Minibinder design against a bacterial nucleoid-associated protein

Target, a bacterial nucleoid-associated protein: MFDKFKQMGNQVSQLKQIRDQAIQMQKQLQAEVIEVEEDGIRVVMTADQKVQTVTIDGKYEERLVKVLNDAIKKSQQIAAKKLQEMSGGLKGLLGGMGGGAPQ

Starting binder: NSEEEIKKLVKKLIKALKPMLAATYFVVRNEEEFEEFYNLFVEIVPKLQKAESKEELKELVEEFEKKLEELLQ

The two are predicted to dock like this:
């Protein structure tokens, strides 16, 4: 019993360490600015995949920024569903009882 | 189905939770959503360690995956 509680404390601490590292990574990515320009189109975004500005021939395109960020968010939602379907491997670790094992 | 087999399965499940938690960072857009995932992952660890049968582990994993899906969408 106490050995299981001690192992539980260690595992929770490792999860907290992952959380703390992820938060620090997020801050670092938010601080990194990416600028790409070609043919009069300039995109400025941060490395955490948030579009800040788009200009076309020097004119800001706020509607395009909004739609691009919406598209990226939807892409992330699809990635999350795919990850969950593949991570249905938690049931697979229990001997193939997981729903949605990838084929 | 010995006690050692169940312990081994629990270790594998908990080991899989760590990269899954890290991966959720890339599919959420803010810290508050990530905290919700963190709390869910922390909650299941003691439940998995207390489980004494494969059937208990299945029920816990099923509940966890349902809650995880709710947080993702």

All structures and binding outcomes here came from computed predictions, and none was measured.

1. The Y25H+F26L+K50F+E69R variant's predicted affinity stayed about level with the starting binder, which remained the parent sequence. In helix 1, Y25 had lain against target A22, M25, Q26 and L29, whereas H25 only grazed A22. Position 26 still brushed target Q76, and position 69 stayed at target Q84. F50 found new packing against target K4 and F5, so gains and losses may have cancelled.

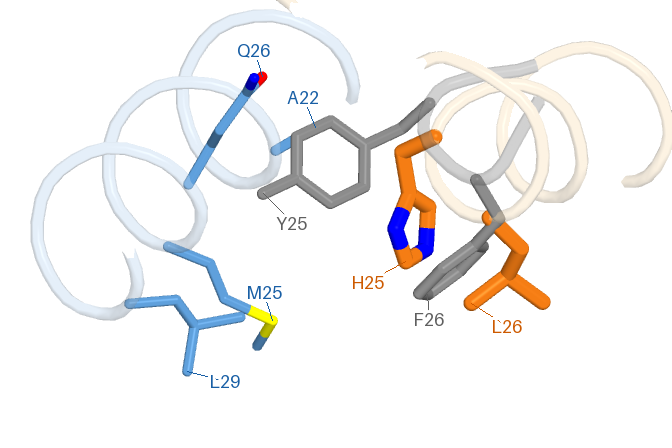
Y25H and F26L beside target A22, M25, Q26 and L29, with old side chains gray, new ones orange and target residues blue. Dashes in these pictures mark polar contacts in a single prediction; some don't hold up in repeat predictions, and the text doesn't count them.

2. Following Y25G, the binder was predicted to bind more strongly, and it became the parent sequence. Glycine gave up the tyrosine's broad packing, but the backbone of binder V28 gained a hydrogen bond to target Q26, while binder A23 and T24 reached target L83 and Q84. Removing the side chain probably let the end of helix 1 settle better than a tyrosine or histidine ring allowed.

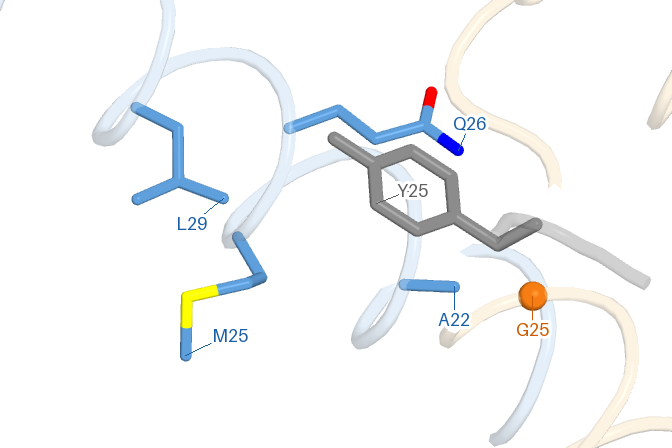
Y25G with target A22, M25, Q26 and L29.

3. The L9V+I14Q variant, built from the parent sequence, was modelled as the weaker binder and was dropped. Shortening L9 to valine moved its contact from target L94 to M97, and Q14 lay against target Q11 as isoleucine had. Both helix 1 mutations reduced nonpolar surface, a plausible cost, though their effects were not separated.

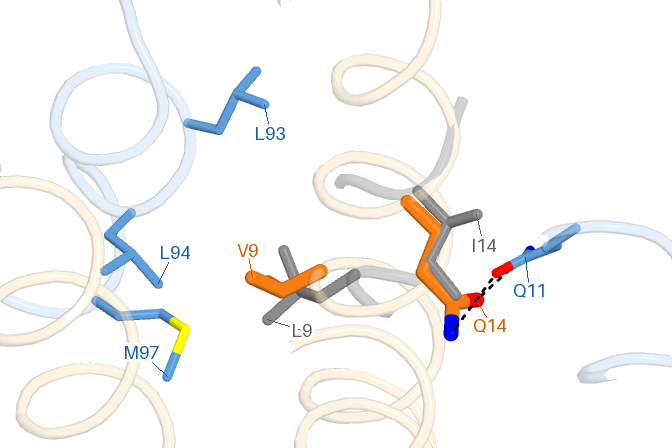
L9V and I14Q with target Q11, L93, L94 and M97.

4. The M20L+E31M+F34K+E65D variant's predicted affinity sank far below that of the parent sequence, which was retained. The variant could not be placed reliably on the target. Previously, binder M20 had contacted target Q84 and L90, E31 target I23, F34 target R19 and A22, and E65 target L90 and K91. Trading an aromatic ring for a positive charge beside target R19 looked unfavorable, but any of the mutations could have contributed.

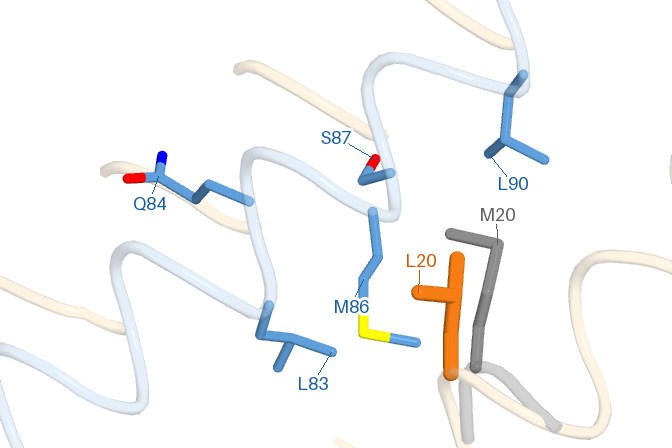
M20L with target L83, Q84, M86, S87 and L90.

5. Following Q49F+E62D, the binder was expected to bind about as strongly as before, and neither mutation was kept. In helix 2, Q49 had rested on target M8, and F49 also covered target K4, Q7 and Q11. In helix 3, D62 turned a glancing contact with target K91 into a salt bridge. Binder T24 lost its hydrogen bond to target Q84, and the added contacts brought no net benefit.

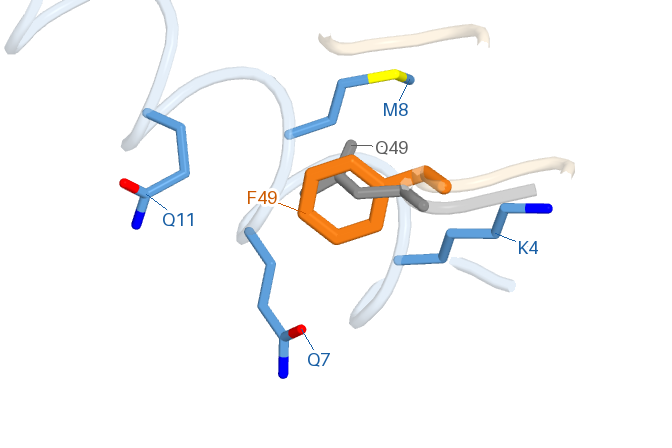
Q49F with target K4, Q7, M8 and Q11.

6. Built from the parent sequence, K15E+P46V was the stronger binder in the prediction and was carried forward. E15 just reached target Q11, where lysine had made no lasting contact. V46 exchanged proline's packing on target M8 for a light touch on V12, and binder V45 met target L15. These contacts explained little; removing a proline may have steadied helix 2, or the added negative charge may have suited the lysine-rich target.

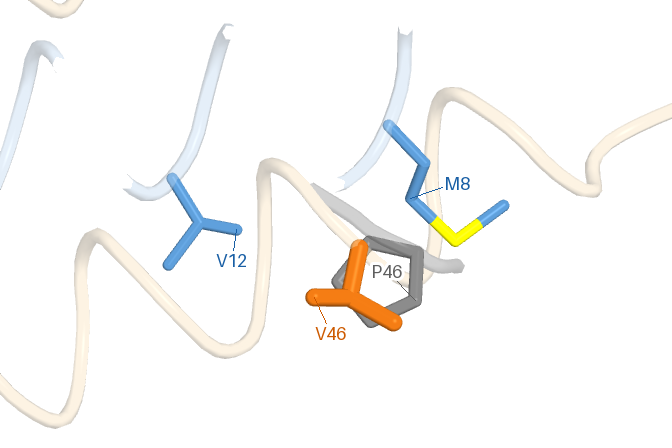
P46V with target M8 and V12.

7. The K7E+T24A+E35D+E65I variant's computed affinity rose above that of the parent sequence, which it replaced. In helix 3, I65 gave up a salt bridge to target K91 but lay against both S87 and K91. D35 preserved the bridge to target R19, which binder E31 now joined. E7 and A24 made faint new contacts with target Q7 and L83, respectively, and binder L72 also reached L83. Better nonpolar packing may have helped, though no mutation was isolated.

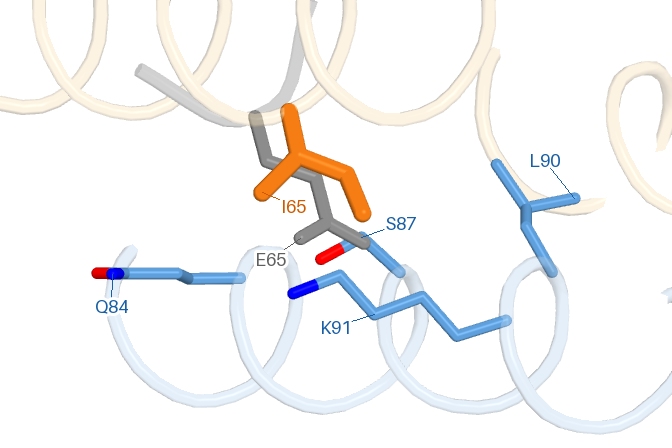
E65I with target Q84, S87, L90 and K91.

8. Following E31W+V45K, the binder was predicted to bind much more weakly, and the parent sequence stood. W31 still leaned on target I23 but could not form glutamate's salt bridges to target R19 and K27. K45 lost valine's packing against target L15 and only skimmed Q11. Hydrogen bonds from binder K18 and V28 also disappeared. Each mutation seemed to spoil a chemical match, one charged and the other hydrophobic.

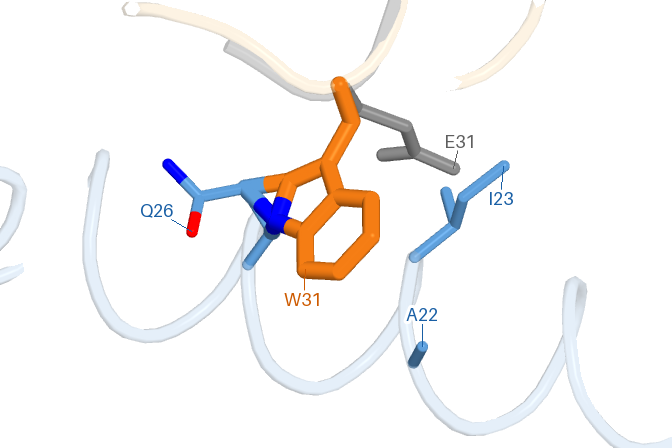
E31W with target A22, I23 and Q26, the old binder laid onto the new pose.

9. The A23R+Q49R+I65V+L72Y variant was modelled as a weaker binder than the parent sequence and was set aside. V65 no longer reached target K91, and Y72 traded leucine's contacts with target L83 and Q84 for K81 and a hydrogen bond to the A80 backbone. R23 pressed against target L83 and M86, and R49 hydrogen-bonded to target Q7. Poorer helix 3 packing, or extra positive charge facing a basic target, may have outweighed those additions.

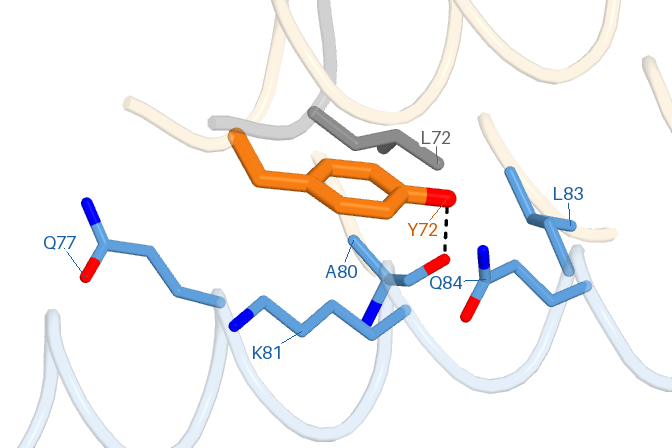
L72Y with target Q77, A80, K81, L83 and Q84.

10. The E7D variant's predicted affinity remained close to that of the parent sequence, so E7 stayed. Glutamate had brushed target Q7, while the shorter aspartate formed a salt bridge with target K4. An ion pair at the rim of an interface competes with water, which could explain why it added so little.

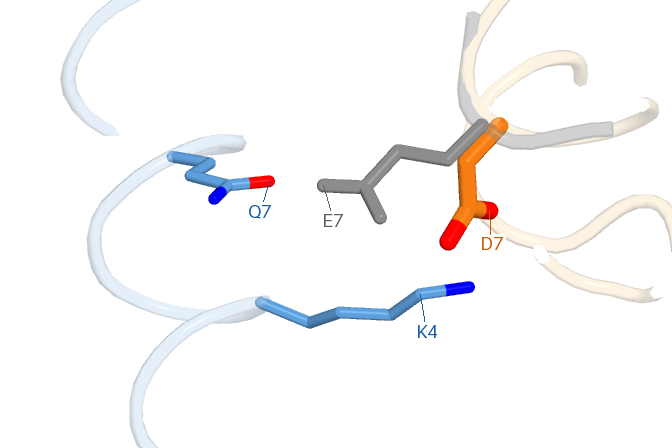
E7D with target K4 and Q7.

11. After L17F+F34R+L72D, computed binding was far weaker, and the variant was discarded. No dependable bound arrangement emerged. In the parent sequence, L17 had touched target L90, F34 had covered target R19, A22 and I23, and L72 had met target A80, L83 and Q84. As in round 4, a positive residue replaced F34 near target R19, although crowding at position 17 or a charge at position 72 could also have been responsible.

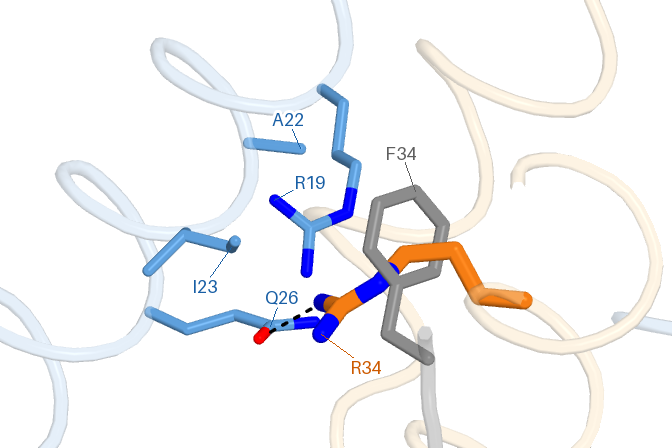
F34R with target R19, A22, I23 and Q26.

12. Made from the parent sequence, M20L+R29K+L68F was predicted to be the stronger binder and took its place. L20 kept target M86 and S87 while shifting from L90 to L83. F68 packed against target L83 and S87, where leucine had scarcely reached S87, and binder V27 also gained L83. In the loop, K29 retained the backbone hydrogen bond to target Q30. Hydrophobic packing around target L83 may have helped, and M20L now looked an unlikely sole cause of the loss in round 4.

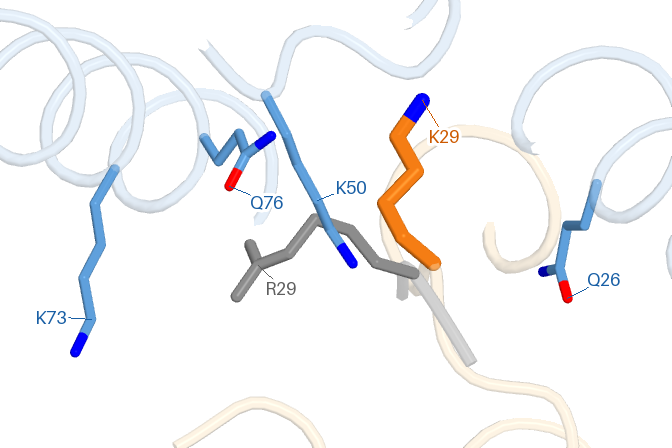
R29K with target Q26, K50, K73 and Q76.

13. The L9R+F68I variant's modelled affinity held roughly level with the parent sequence, which was kept. Position 9 only grazed target L93 with either side chain. I68 lost the ring's packing on target L83 and S87, while binder A23, A24 and I65 picked up target M86, L83 and G88, respectively. Those contacts may have compensated, so an aromatic residue at position 68 did not appear essential.

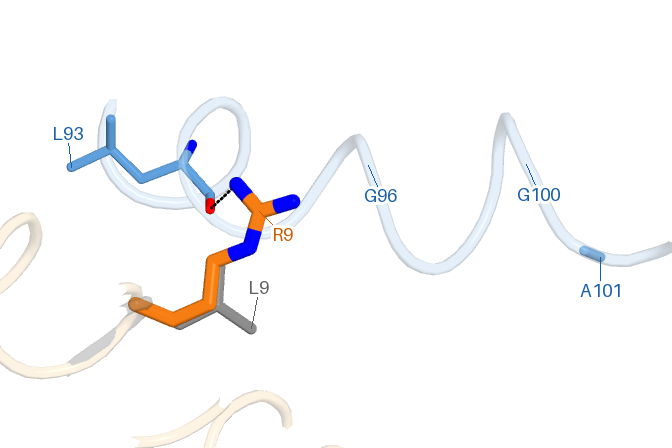
L9R with target L93, G96, G100 and A101.

14. Following L21F+V42M, the binder was expected to bind much more weakly, and both mutations were dropped. F21 added target R19 to leucine's contacts with L15 and I18, and M42 reached target L15 as well as V12. However, binder K18, L20 and V46 lost their packing on target I18, L83 and M8, respectively. Extra bulk around target L15 probably wedged other parts of the interface apart.

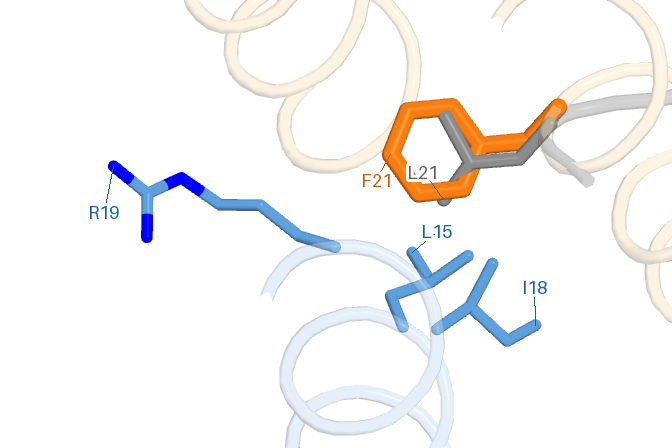
L21F with target L15, I18 and R19.

15. The K8R+K12R variant was predicted to be neither stronger nor weaker than the parent sequence and was not adopted. Position 8 had no persistent target contact before or after, and R12 added only a faint touch on target M97 to that on L93. Both mutations conserved charge at the margin of the interface, consistent with the lack of effect.

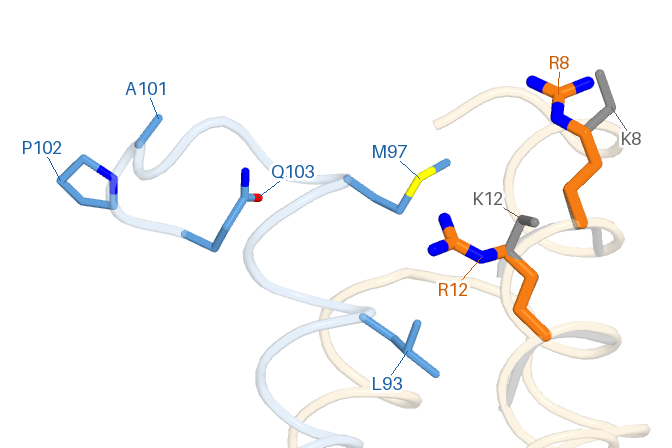
K12R and K8R with target L93, M97, A101, P102 and Q103.

16. The F41E variant's computed affinity stayed near that of the parent sequence, and F41 was retained. Both side chains made only marginal contact with target L15 from helix 2. Even this sharp change from aromatic to acidic was tolerated, probably because the position contributed little to the interface.

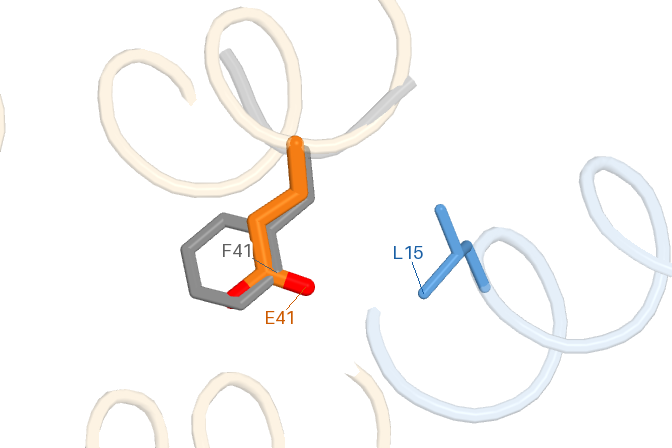
F41E with target L15.

17. With V46F+V61F, the binder was predicted to bind more weakly, leaving the parent sequence unchanged. F46 touched target V12 in addition to M8, and F61 met target L90 and L94 as valine had. Binder L13 and F64 both lost target L90, with L13 moving to L94. The larger ring at position 61 may have displaced its neighbors, though a cost from F46 could not be excluded.

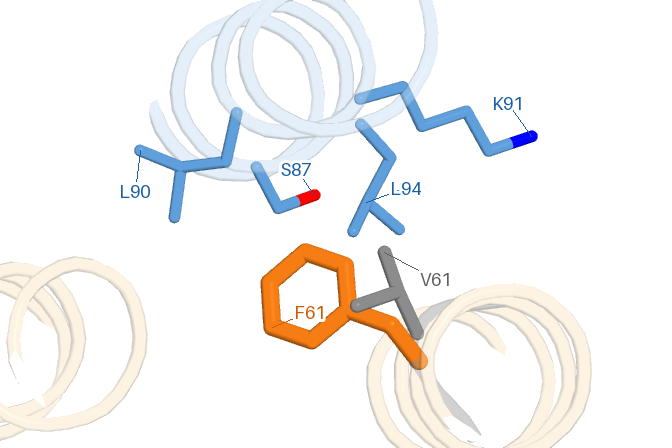
V61F with target S87, L90, K91 and L94.

18. Derived from the parent sequence, L21P+K54D+E69D was by far the weaker binder in the prediction and was rejected. Its position on the target could not be modelled with confidence. L21 had packed against target L15 and I18, K54 had skimmed target G98, and E69 had hydrogen-bonded to target Q84. Proline was the likeliest cause, since it would remove leucine's packing and could distort helix 1, but it was not tested alone.

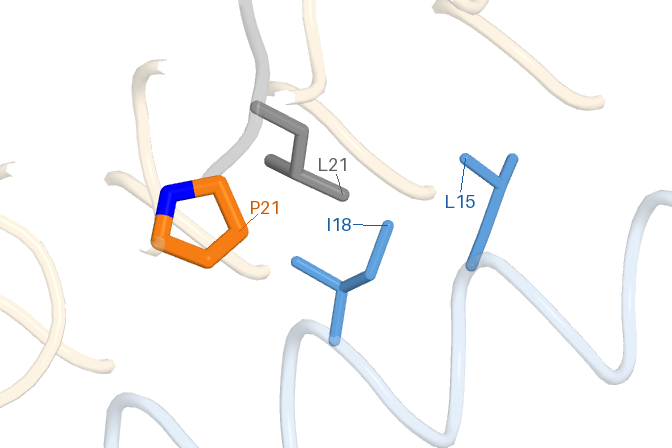
L21P with target L15 and I18, the variant laid onto the earlier design's pose.

19. The K50M+E69A variant's predicted affinity climbed above that of the parent sequence, and both mutations were kept. M50 lay against target M8 as lysine had, and binder Q49 gained target Q7. A69 lost glutamate's hydrogen bond to target Q84 but still touched that residue. The contacts changed little; methionine may have been a better nonpolar partner for target M8, or alanine may have stabilized helix 3.

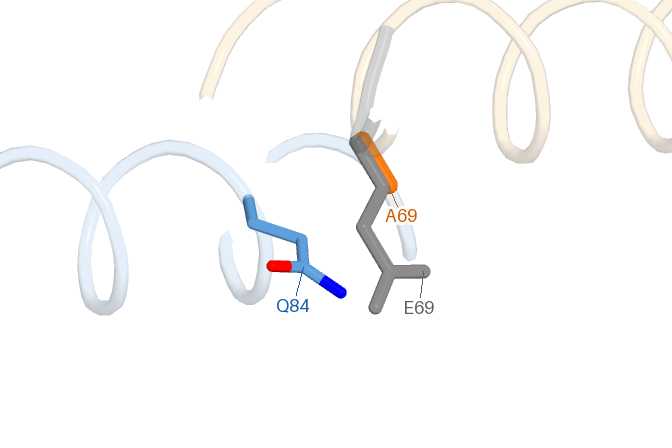
E69A with target Q84.

The best design overall came from round 19: NSEEEIEKLVKKLIEALKPLLAAAGFVVKNEEEFDEFYNLFVEIVVKLQMAESKEELKELVEEFIKKFAELLQ

It carried K7E+K15E+M20L+T24A+Y25G+R29K+E35D+P46V+K50M+E65I+L68F+E69A. Its predicted binding was far stronger than the starting binder's, and its interface was modelled with confidence. Among these mutations, only Y25G was tested alone.

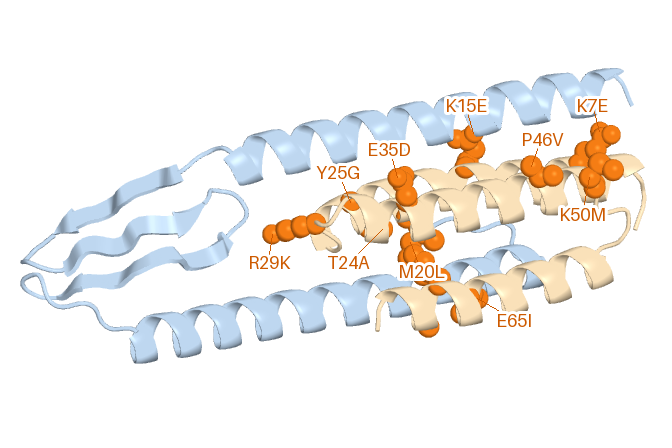
The whole final complex, with the target pale blue, the binder pale orange and side chains that differ from the start as orange spheres.

The predictions favored a binder with closely fitted hydrophobic side chains along two helical stretches of the target. On the first, binder L21, Y38, V42, V45, V46 and M50 covered target M8, V12, L15 and I18, while binder F34 lay across target R19, A22 and I23. On the second, binder L13, L20, V27, L57, V61, F64, I65, F68 and L72 lined the target surface from A79 to L94.

The favored polar arrangement placed acidic residues at binder positions 31 and 35 against target R19, with E31 also reaching target K27, and kept binder K18 hydrogen-bonded to target Q11 and Q14. Glycine was preferred at binder position 25, where its backbone and that of V28 bonded to target Q26. Binder positions 7, 8, 12 and 41 tolerated the substitutions tried.

The predictions disfavored variants with a positive charge at binder position 34 or 45, loss of the acid at 31, phenylalanine or proline at 21, added bulk at 42, 46 or 61, or tyrosine or aspartate at 72, although each of these came with other mutations. Overall, they favored side chains that fitted without displacing their neighbors, and an extra salt bridge or a larger ring was not enough by itself.